# Shaping a minibinder against a Eubacteriales peptidase

Target, a peptidase from Eubacteriales: MQCHNRLGKGMRPMSAWQNVLLTDSGFFDPFDLKRPLAPIVERFAQMVGKPFSQARVLFVPAAACDEESRQLADILQWELEKLSFLPEHITAYELDGSLSDKEVLDFDVMFFTGGWCEHLLKLIKQTHFNELIQKFVFSNKVYVGVSAGSVIATPNIMGCFGGAESEETSSLGLIPAYIDCHCDLKPGLTAKRLPLPHILLHFNQALAVSSGGFQLLEDREARHTIDWTYPPRFGVEVFRPID

Starting binder, 64 residues: MKKKKTFTFKIKRKEKKSDFSPEKIGMRLIIFELFKAGYSVTKVTMQLSEDGKTLTLTFDVEEE

The predicted pose of the binder on its target:
Amino acid sequence: MQCHNRLGKGMRPMSAWQNVLLTDSGFFDPFDLKRPLAPIVERFAQMVGKPFSQARVLFVPAAACDEESRQLADILQWELEKLSFLPEHITAYELDGSLSDKEVLDFDVMFFTGGWCEHLLKLIKQTHFNELIQKFVFSNKVYVGVSAGSVIATPNIMGCFGGAESEETSSLGLIPAYIDCHCDLKPGLTAKRLPLPHILLHFNQALAVSSGGFQLLEDREARHTIDWTYPPRFGVEVFRPID
Amino acid sequence: MKKKKTFTFKIKRKEKKSDFSPEKIGMRLIIFELFKAGYSVTKVTMQLSEDGKTLTLTFDVEEE
Repeated sequence: MQCHNRLGKGMRPMSAWQNVLLTDSGFFDPFDLKRPLAPIVERFAQMVGKPFSQARVLFVPAAACDEESRQLADILQWELEKLSFLPEHITAYELDGSLSDKEVLDFDVMFFTGGWCEHLLKLIKQTHFNELIQKFVFSNKVYVGVSAGSVIATPNIMGCFGGAESEETSSLGLIPAYIDCHCDLKPGLTAKRLPLPHILLHFNQALAVSSGGFQLLEDREARHTIDWTYPPRFGVEVFRPID
Repeated sequence: MKKKKTFTFKIKRKEKKSDFSPEKIGMRLIIFELFKAGYSVTKVTMQLSEDGKTLTLTFDVEEE
């Protein structure tokens, strides 16, 4: 796959940002879990650069701080196992300080689940884990985000909501763009005119970031019909679409 | 030939927090349970009651 950027023609990330994969829903079609999202999985394999059965994953479900979001995080771990990651090579980490910097830097993949963006960001900052994430990515290792895990990779989690950005909402800044997830469930939502590109991800999409640029990945074979009789309103949800 | 079925679930809506969408979470969890039961979901219909308190989720599925 050529490094082709579909994110606002001509936009390219800085070459220092490598191997960042920001997904809406992870690696399998959430409507048909027999079916991996092949373009996303293929790009992930290229980023990892070794067979999945030989790779070690630091699995961070810290965003999933309630029962329901935790159940979704468990599905994501199941997805990794279905891709042939060995369970003994997947280490769950709650950002509790139980792993040293050296131990964290020995993993191949850092994987952030969905859940609550503000909670995840608070934990990352309280533990200074943001600095370790930067070292990890600059070491040509792979960052994977799902939903909230993708949004925190932007410069500010409030950027796509049109509200006031603050130091509290300042996030990882791994990409010079804003991301909104689950946009297949938000009919009528359009990209906002912001200082940086605004990327709207659907369930079958991910943004791949590497030294060659941005690339929007899409599994065009993953098609499902969602019919609303009374569409949800985007009032407060427009500001906080990510779970 | 694959068998087609329809499953309907009713969820009482709770007042949302700004970061949470129970509709999205509930839908994803139900789809996963249907998958474990051997079904593939082909269509989801979401219908909100006129009083806004009940969400009806209808899943058209195929048995594998």

The binder meets the target in three places. Its loop at positions 17–20 rests on target W116. Its first helix lies against target F31, L33, L72, I75, W78, H182 and L185. Its second strand pairs with the backbone of target T225–T229.

All structures and binding outcomes here are computed, not measured. Each round mutates the baseline, the best design so far. Residues belong to the binder unless marked as the target's.

## The paired strand and the helix face

Round 1. Would M46I hurt the binder's grip on the target?

Prediction: No, binding should hold steady. Isoleucine keeps methionine's backbone hydrogen bonds to target D227 and T229 and its contact with target W228. It also reaches target I226 in a shifted pose, but the baseline stays.

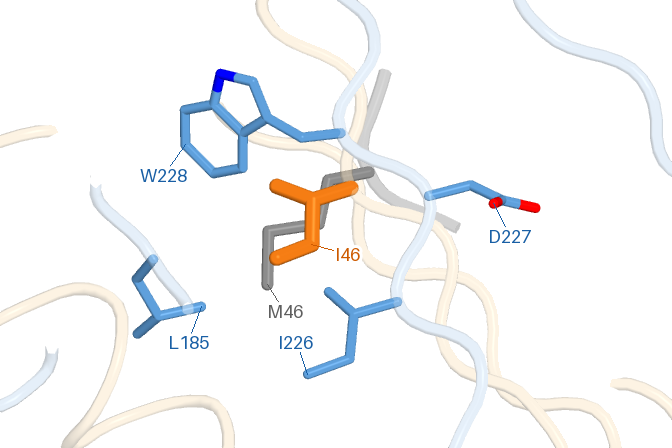
M46I, with the old side chain gray, the new one orange, and target L185, I226, D227 and W228 blue. Here and below, any dashes link polar atoms that lie close in one sampled model; some don't hold up in repeat predictions, and the text doesn't count them.

Round 2. Would you regret ordering I31H with F32Y?

Prediction: Probably; modelled binding gets worse. I31 rests on target F31, and F32 on target L33 and I75. The variant cannot be placed reliably; added polarity may suit this greasy patch poorly.

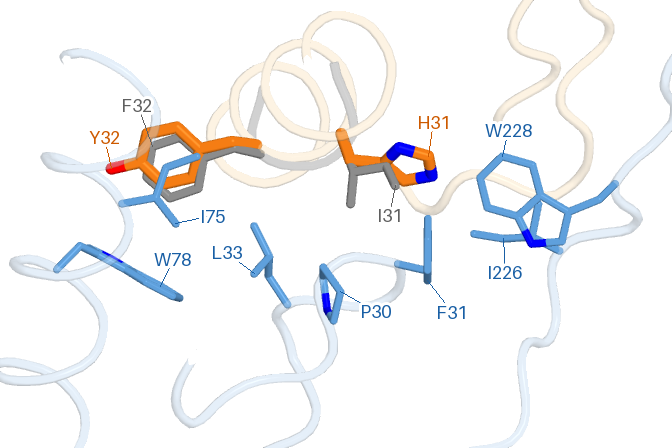
I31H and F32Y beside target F31, L33, I75 and W78.

Round 3. Should F35Q and M46Q go forward?

Prediction: No; they are expected to undermine binding. F35 lies against target L33, K34 and W78, and M46 against target W228. No dependable pose emerges with the glutamines, so lost hydrophobic packing is only a plausible explanation.

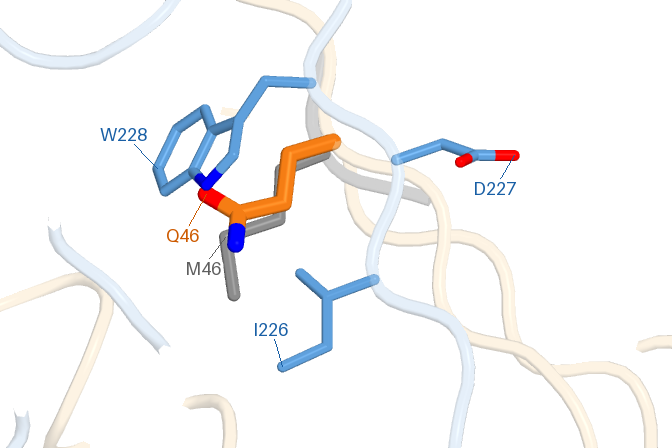
M46Q, overlaid on the earlier design's pose, beside target I226, D227 and W228.

Round 4. Is the F35Y variant tighter or looser than the baseline?

Prediction: Neither; computed affinity is about the same. The pose shifts, yet tyrosine still meets target L33, K34 and W78, suggesting room for its hydroxyl. The baseline keeps F35.

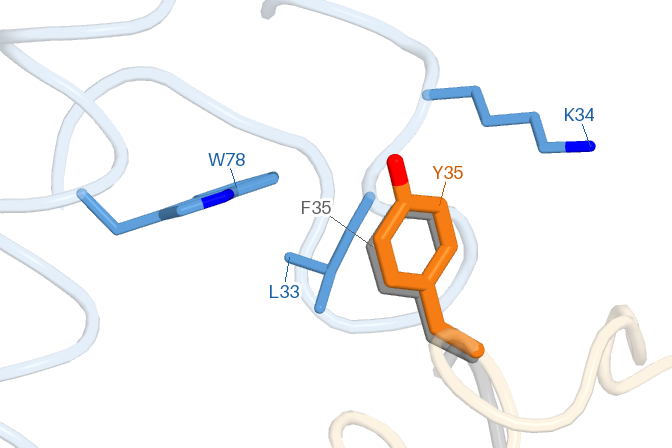
F35Y beside target L33, K34 and W78.

Round 5. Is L29R with S40Y an improvement?

Prediction: No, a step backward. L29 nestles against target E68, Q71 and L72, while S40 hydrogen-bonds to target K34. Either larger replacement might fit badly, but the variant's placement is too uncertain to tell.

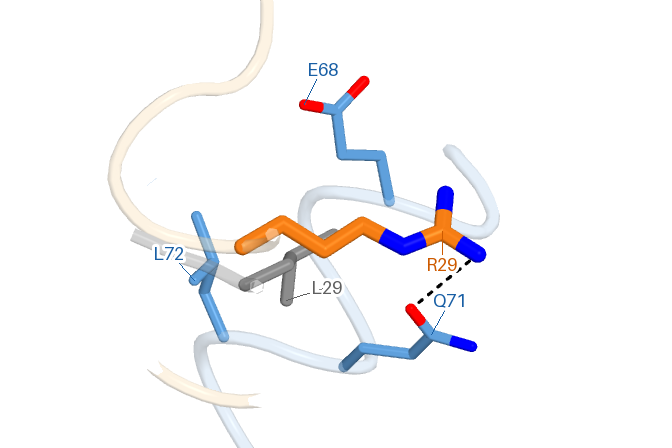
L29R beside target E68, Q71 and L72.

## Charges along the helix

Round 6. How does K24E compare with the baseline?

Prediction: It probably outperforms it by a wide margin. K24 touches target H182 and L185 but sits near the like charge of target K186. Glutamate keeps both contacts, hydrogen-bonds to the histidine and presumably relieves the repulsion. As the pose shifts, K16 gains salt bridges to target D66 and E68. K24E joins the baseline.

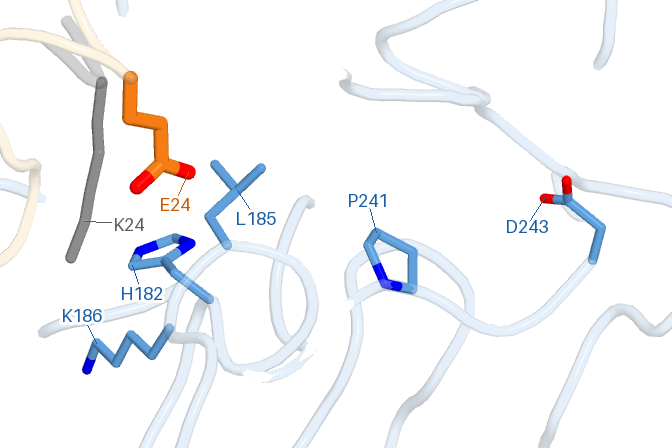
K24E beside target H182, L185 and K186.

Round 7. Would R28H loosen the binder's hold?

Prediction: Yes, binding is expected to weaken. R28 forms a salt bridge with target D24, hydrogen-bonds to target S25 and touches target P30 and L72. Histidine, shorter and mostly uncharged, retains only the proline contact.

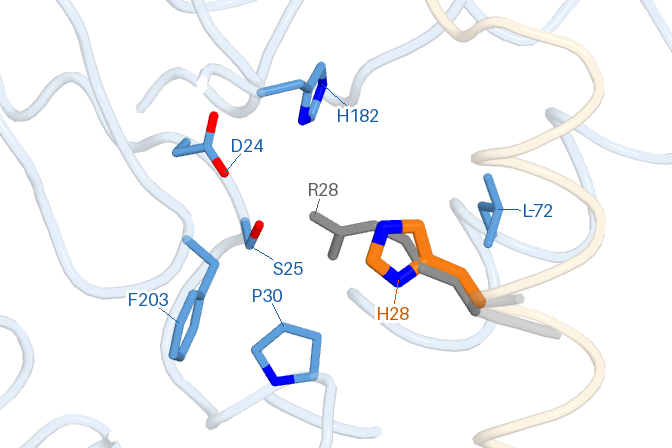
R28H beside target D24, S25, P30 and L72.

Round 8. Would E24V with L29F be an order to regret?

Prediction: Probably; computed binding gets far worse. Valine still touches target H182 and L185 but loses the hydrogen bond. F29 keeps target Q71 while losing target E68 and L72, and K16's salt bridges vanish as the pose moves. Either mutation could be responsible.

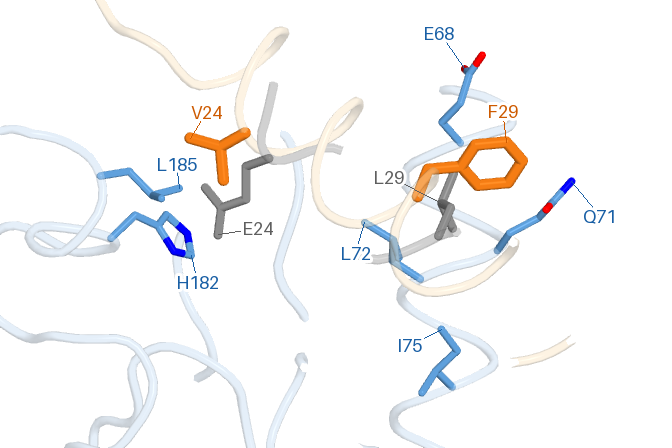
E24V and L29F beside target E68, Q71, L72, H182 and L185.

## Hydrophobic packing on the strand and helix

Round 9. Should T45I and M46I be carried forward?

Prediction: Yes; together they boost modelled binding, and both enter the baseline. Position 45 only grazes target D227 and T229, before and after. I46 keeps the strand pairing and target W228, while V41 gains a backbone hydrogen bond to target F31. M46I alone is neutral in round 1, but on a different baseline, so the credit stays with the pair.

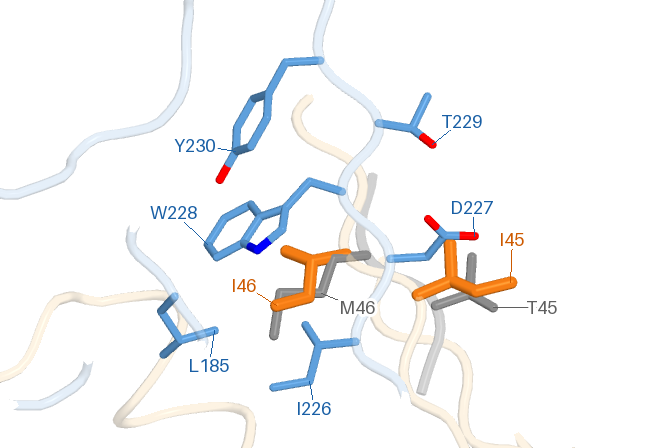
T45I and M46I beside target I226, D227, W228 and T229.

Round 10. Does F32I with I46S make a tighter or a looser binder?

Prediction: Much looser, as modelled. I32 keeps target I75 but loses target L33. S46 gives up its backbone pairing and target W228, and the pose shifts. Both smaller side chains may leave hydrophobic surface uncovered.

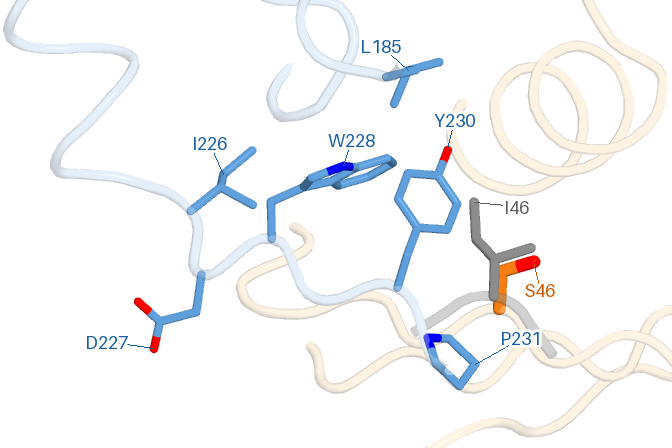
I46S beside target I226, D227, W228 and Y230.

Round 11. Do F35L and S49F improve on the baseline?

Prediction: No, they are a large step backward. L35 still meets target L33, K34 and W78. S49 brushes target P231 and F234, whereas F49 finds no lasting partner. Elsewhere K43 slips off target T225, but these modest changes do not explain so large a drop.

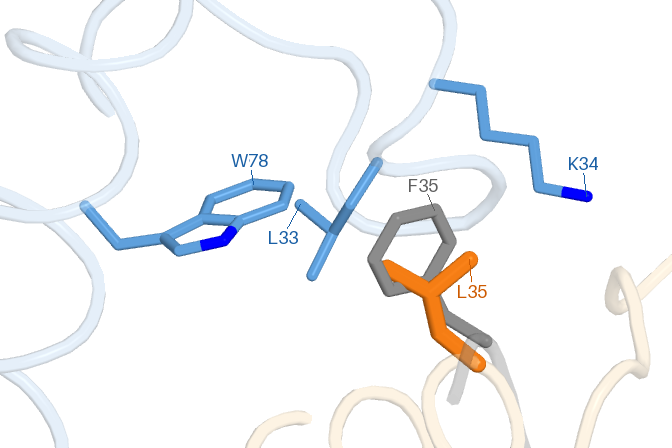
F35L beside target L33, K34 and W78.

## The loop and the strand

Round 12. How does F20Y with S40K measure up?

Prediction: The pair probably outperforms the baseline, and both mutations are kept. Y20 retains phenylalanine's contacts with target L72, G114, G115, S147 and H182. K40, like serine, touches target D32, whose negative charge may suit lysine, although no salt bridge appears. E24 also gains target F203, and I46 target I226. Neither mutation is tested alone.

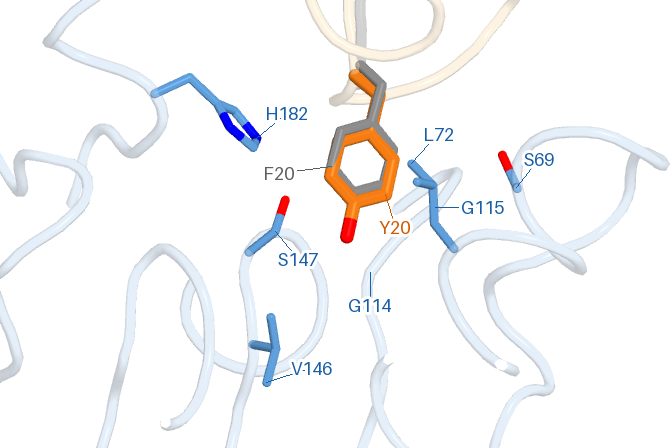
F20Y beside target L72, G114, G115, S147 and H182.

Round 13. Would K43N with I46A hurt the grip?

Prediction: Yes, computed binding weakens sharply. N43 trades lysine's salt bridge to target D227 for a hydrogen bond and loses target T225. A46 keeps the backbone pairing and target W228 but no longer reaches target I226. Lost charge and lost bulk may both matter.

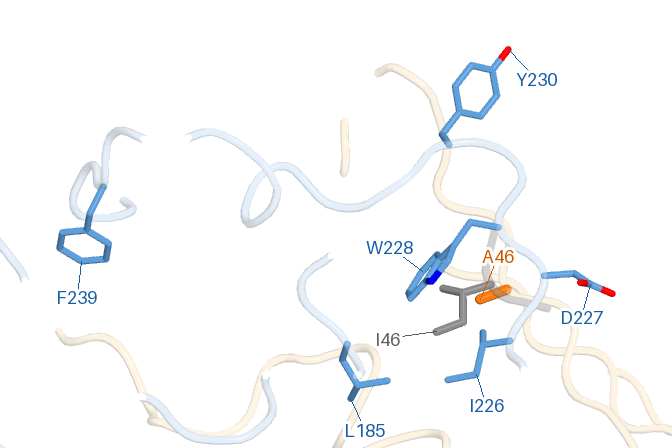
I46A beside target I226, D227 and W228.

## Helix and strand side by side

Round 14. Would you regret ordering L29Y?

Prediction: Probably; expected binding is far worse. The pose shifts, and tyrosine keeps target Q71 but loses target E68 and L72, as phenylalanine does in round 8. This single mutation suggests that leucine fits here better than an aromatic ring.

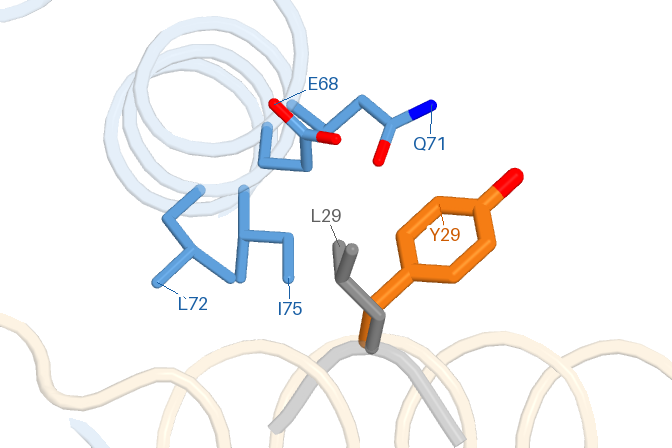
L29Y beside target E68, Q71, L72 and I75.

Round 15. Do E23Y and I45L belong in the design?

Prediction: No; they badly undermine modelled binding. Both original side chains only skim the target. Y23 now meets target W228 and hydrogen-bonds to the backbone of target L185, while L45 touches target T229. However, the pose moves, separating K16, K17 and S18 from target E68, W116 and G115, respectively. That loop rearrangement may outweigh the gains.

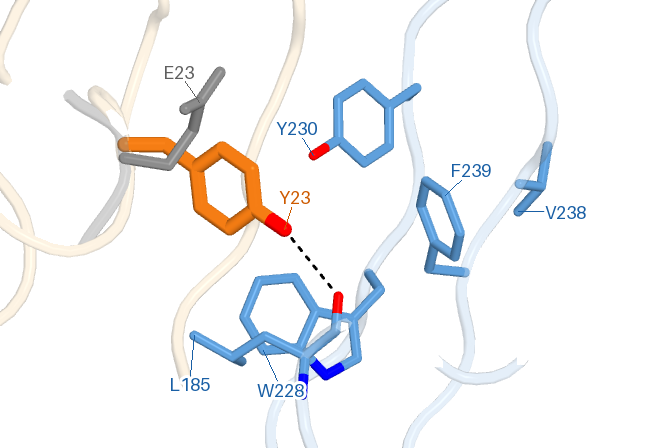
E23Y beside target L185, W228 and Y230.

Round 16. Is R28Q with K43R tighter or looser than the baseline?

Prediction: It is expected to be looser. Q28 keeps target L72 but loses the polar links to target D24 and S25. R43, though still positive, loses the salt bridge to target D227, hinting that shape matters alongside charge. Backbone hydrogen bonds from V41 to target F31 and V44 to target T225 also disappear.

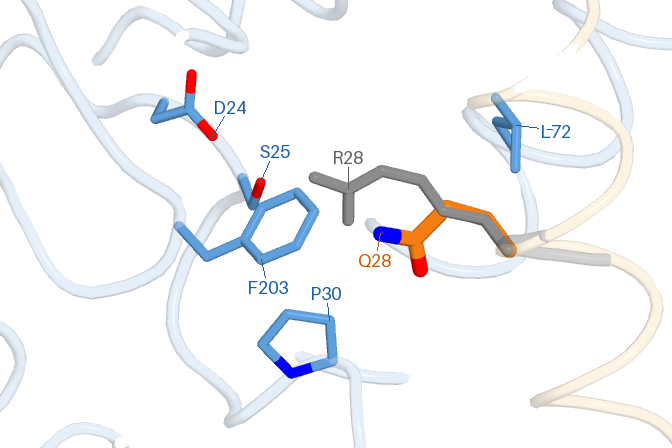
R28Q beside target D24, S25 and L72.

Round 17. Is K43N with I46F an improvement?

Prediction: No, a step backward. N43 again replaces the salt bridge to target D227 with a hydrogen bond. F46 keeps isoleucine's contacts and adds target L185. The loss is smaller than in round 13, which shares this baseline and K43N, suggesting that position 46 prefers phenylalanine's bulk to alanine.

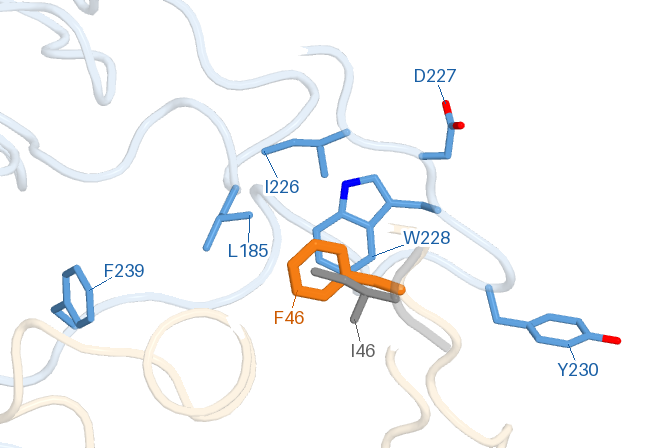
I46F beside target L185, I226, D227 and W228.

## The whole interface

The best design comes from round 12, carries F20Y, K24E, S40K, T45I and M46I, and is predicted to bind far better than the start, with a confidently modelled interface.

Final sequence: MKKKKTFTFKIKRKEKKSDYSPEEIGMRLIIFELFKAGYKVTKVIIQLSEDGKTLTLTFDVEEE

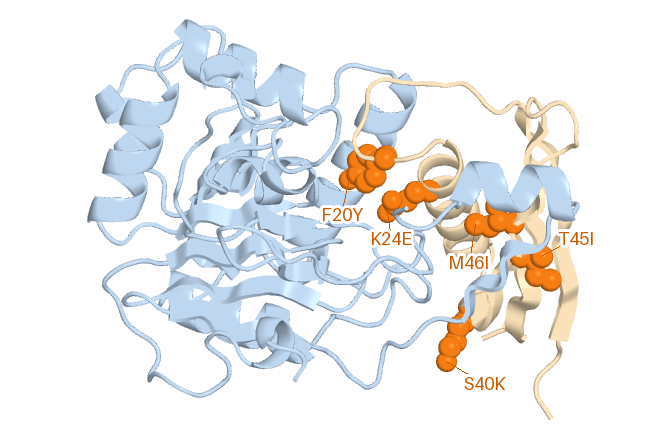
The final complex, with the target pale blue, the binder pale orange and the side chains that differ from the start as orange spheres.

On the helix, the predictions favor glutamate at 24, near target H182 and K186; arginine at 28, reaching target D24 and S25; and leucine at 29, against target E68, Q71 and L72. Single mutations support all three. Paired mutations more tentatively favor hydrophobic I31 and F32 over target F31, L33 and I75, and an aromatic ring at 35, where phenylalanine and tyrosine fare alike.

On the strand, they favor backbone pairing through V44 and position 46, lysine at 43 for target D227, and a substantial hydrophobic side chain at 46 against target W228. I45, K40 and the loop's Y20 are favored only as members of their pairs.

The predictions argue against lysine at 24, shorter replacements for R28, aromatic rings at 29, and small or polar residues at 46. They also caution against new contacts that come at the expense of the loop's hold on target E68, G115 and W116.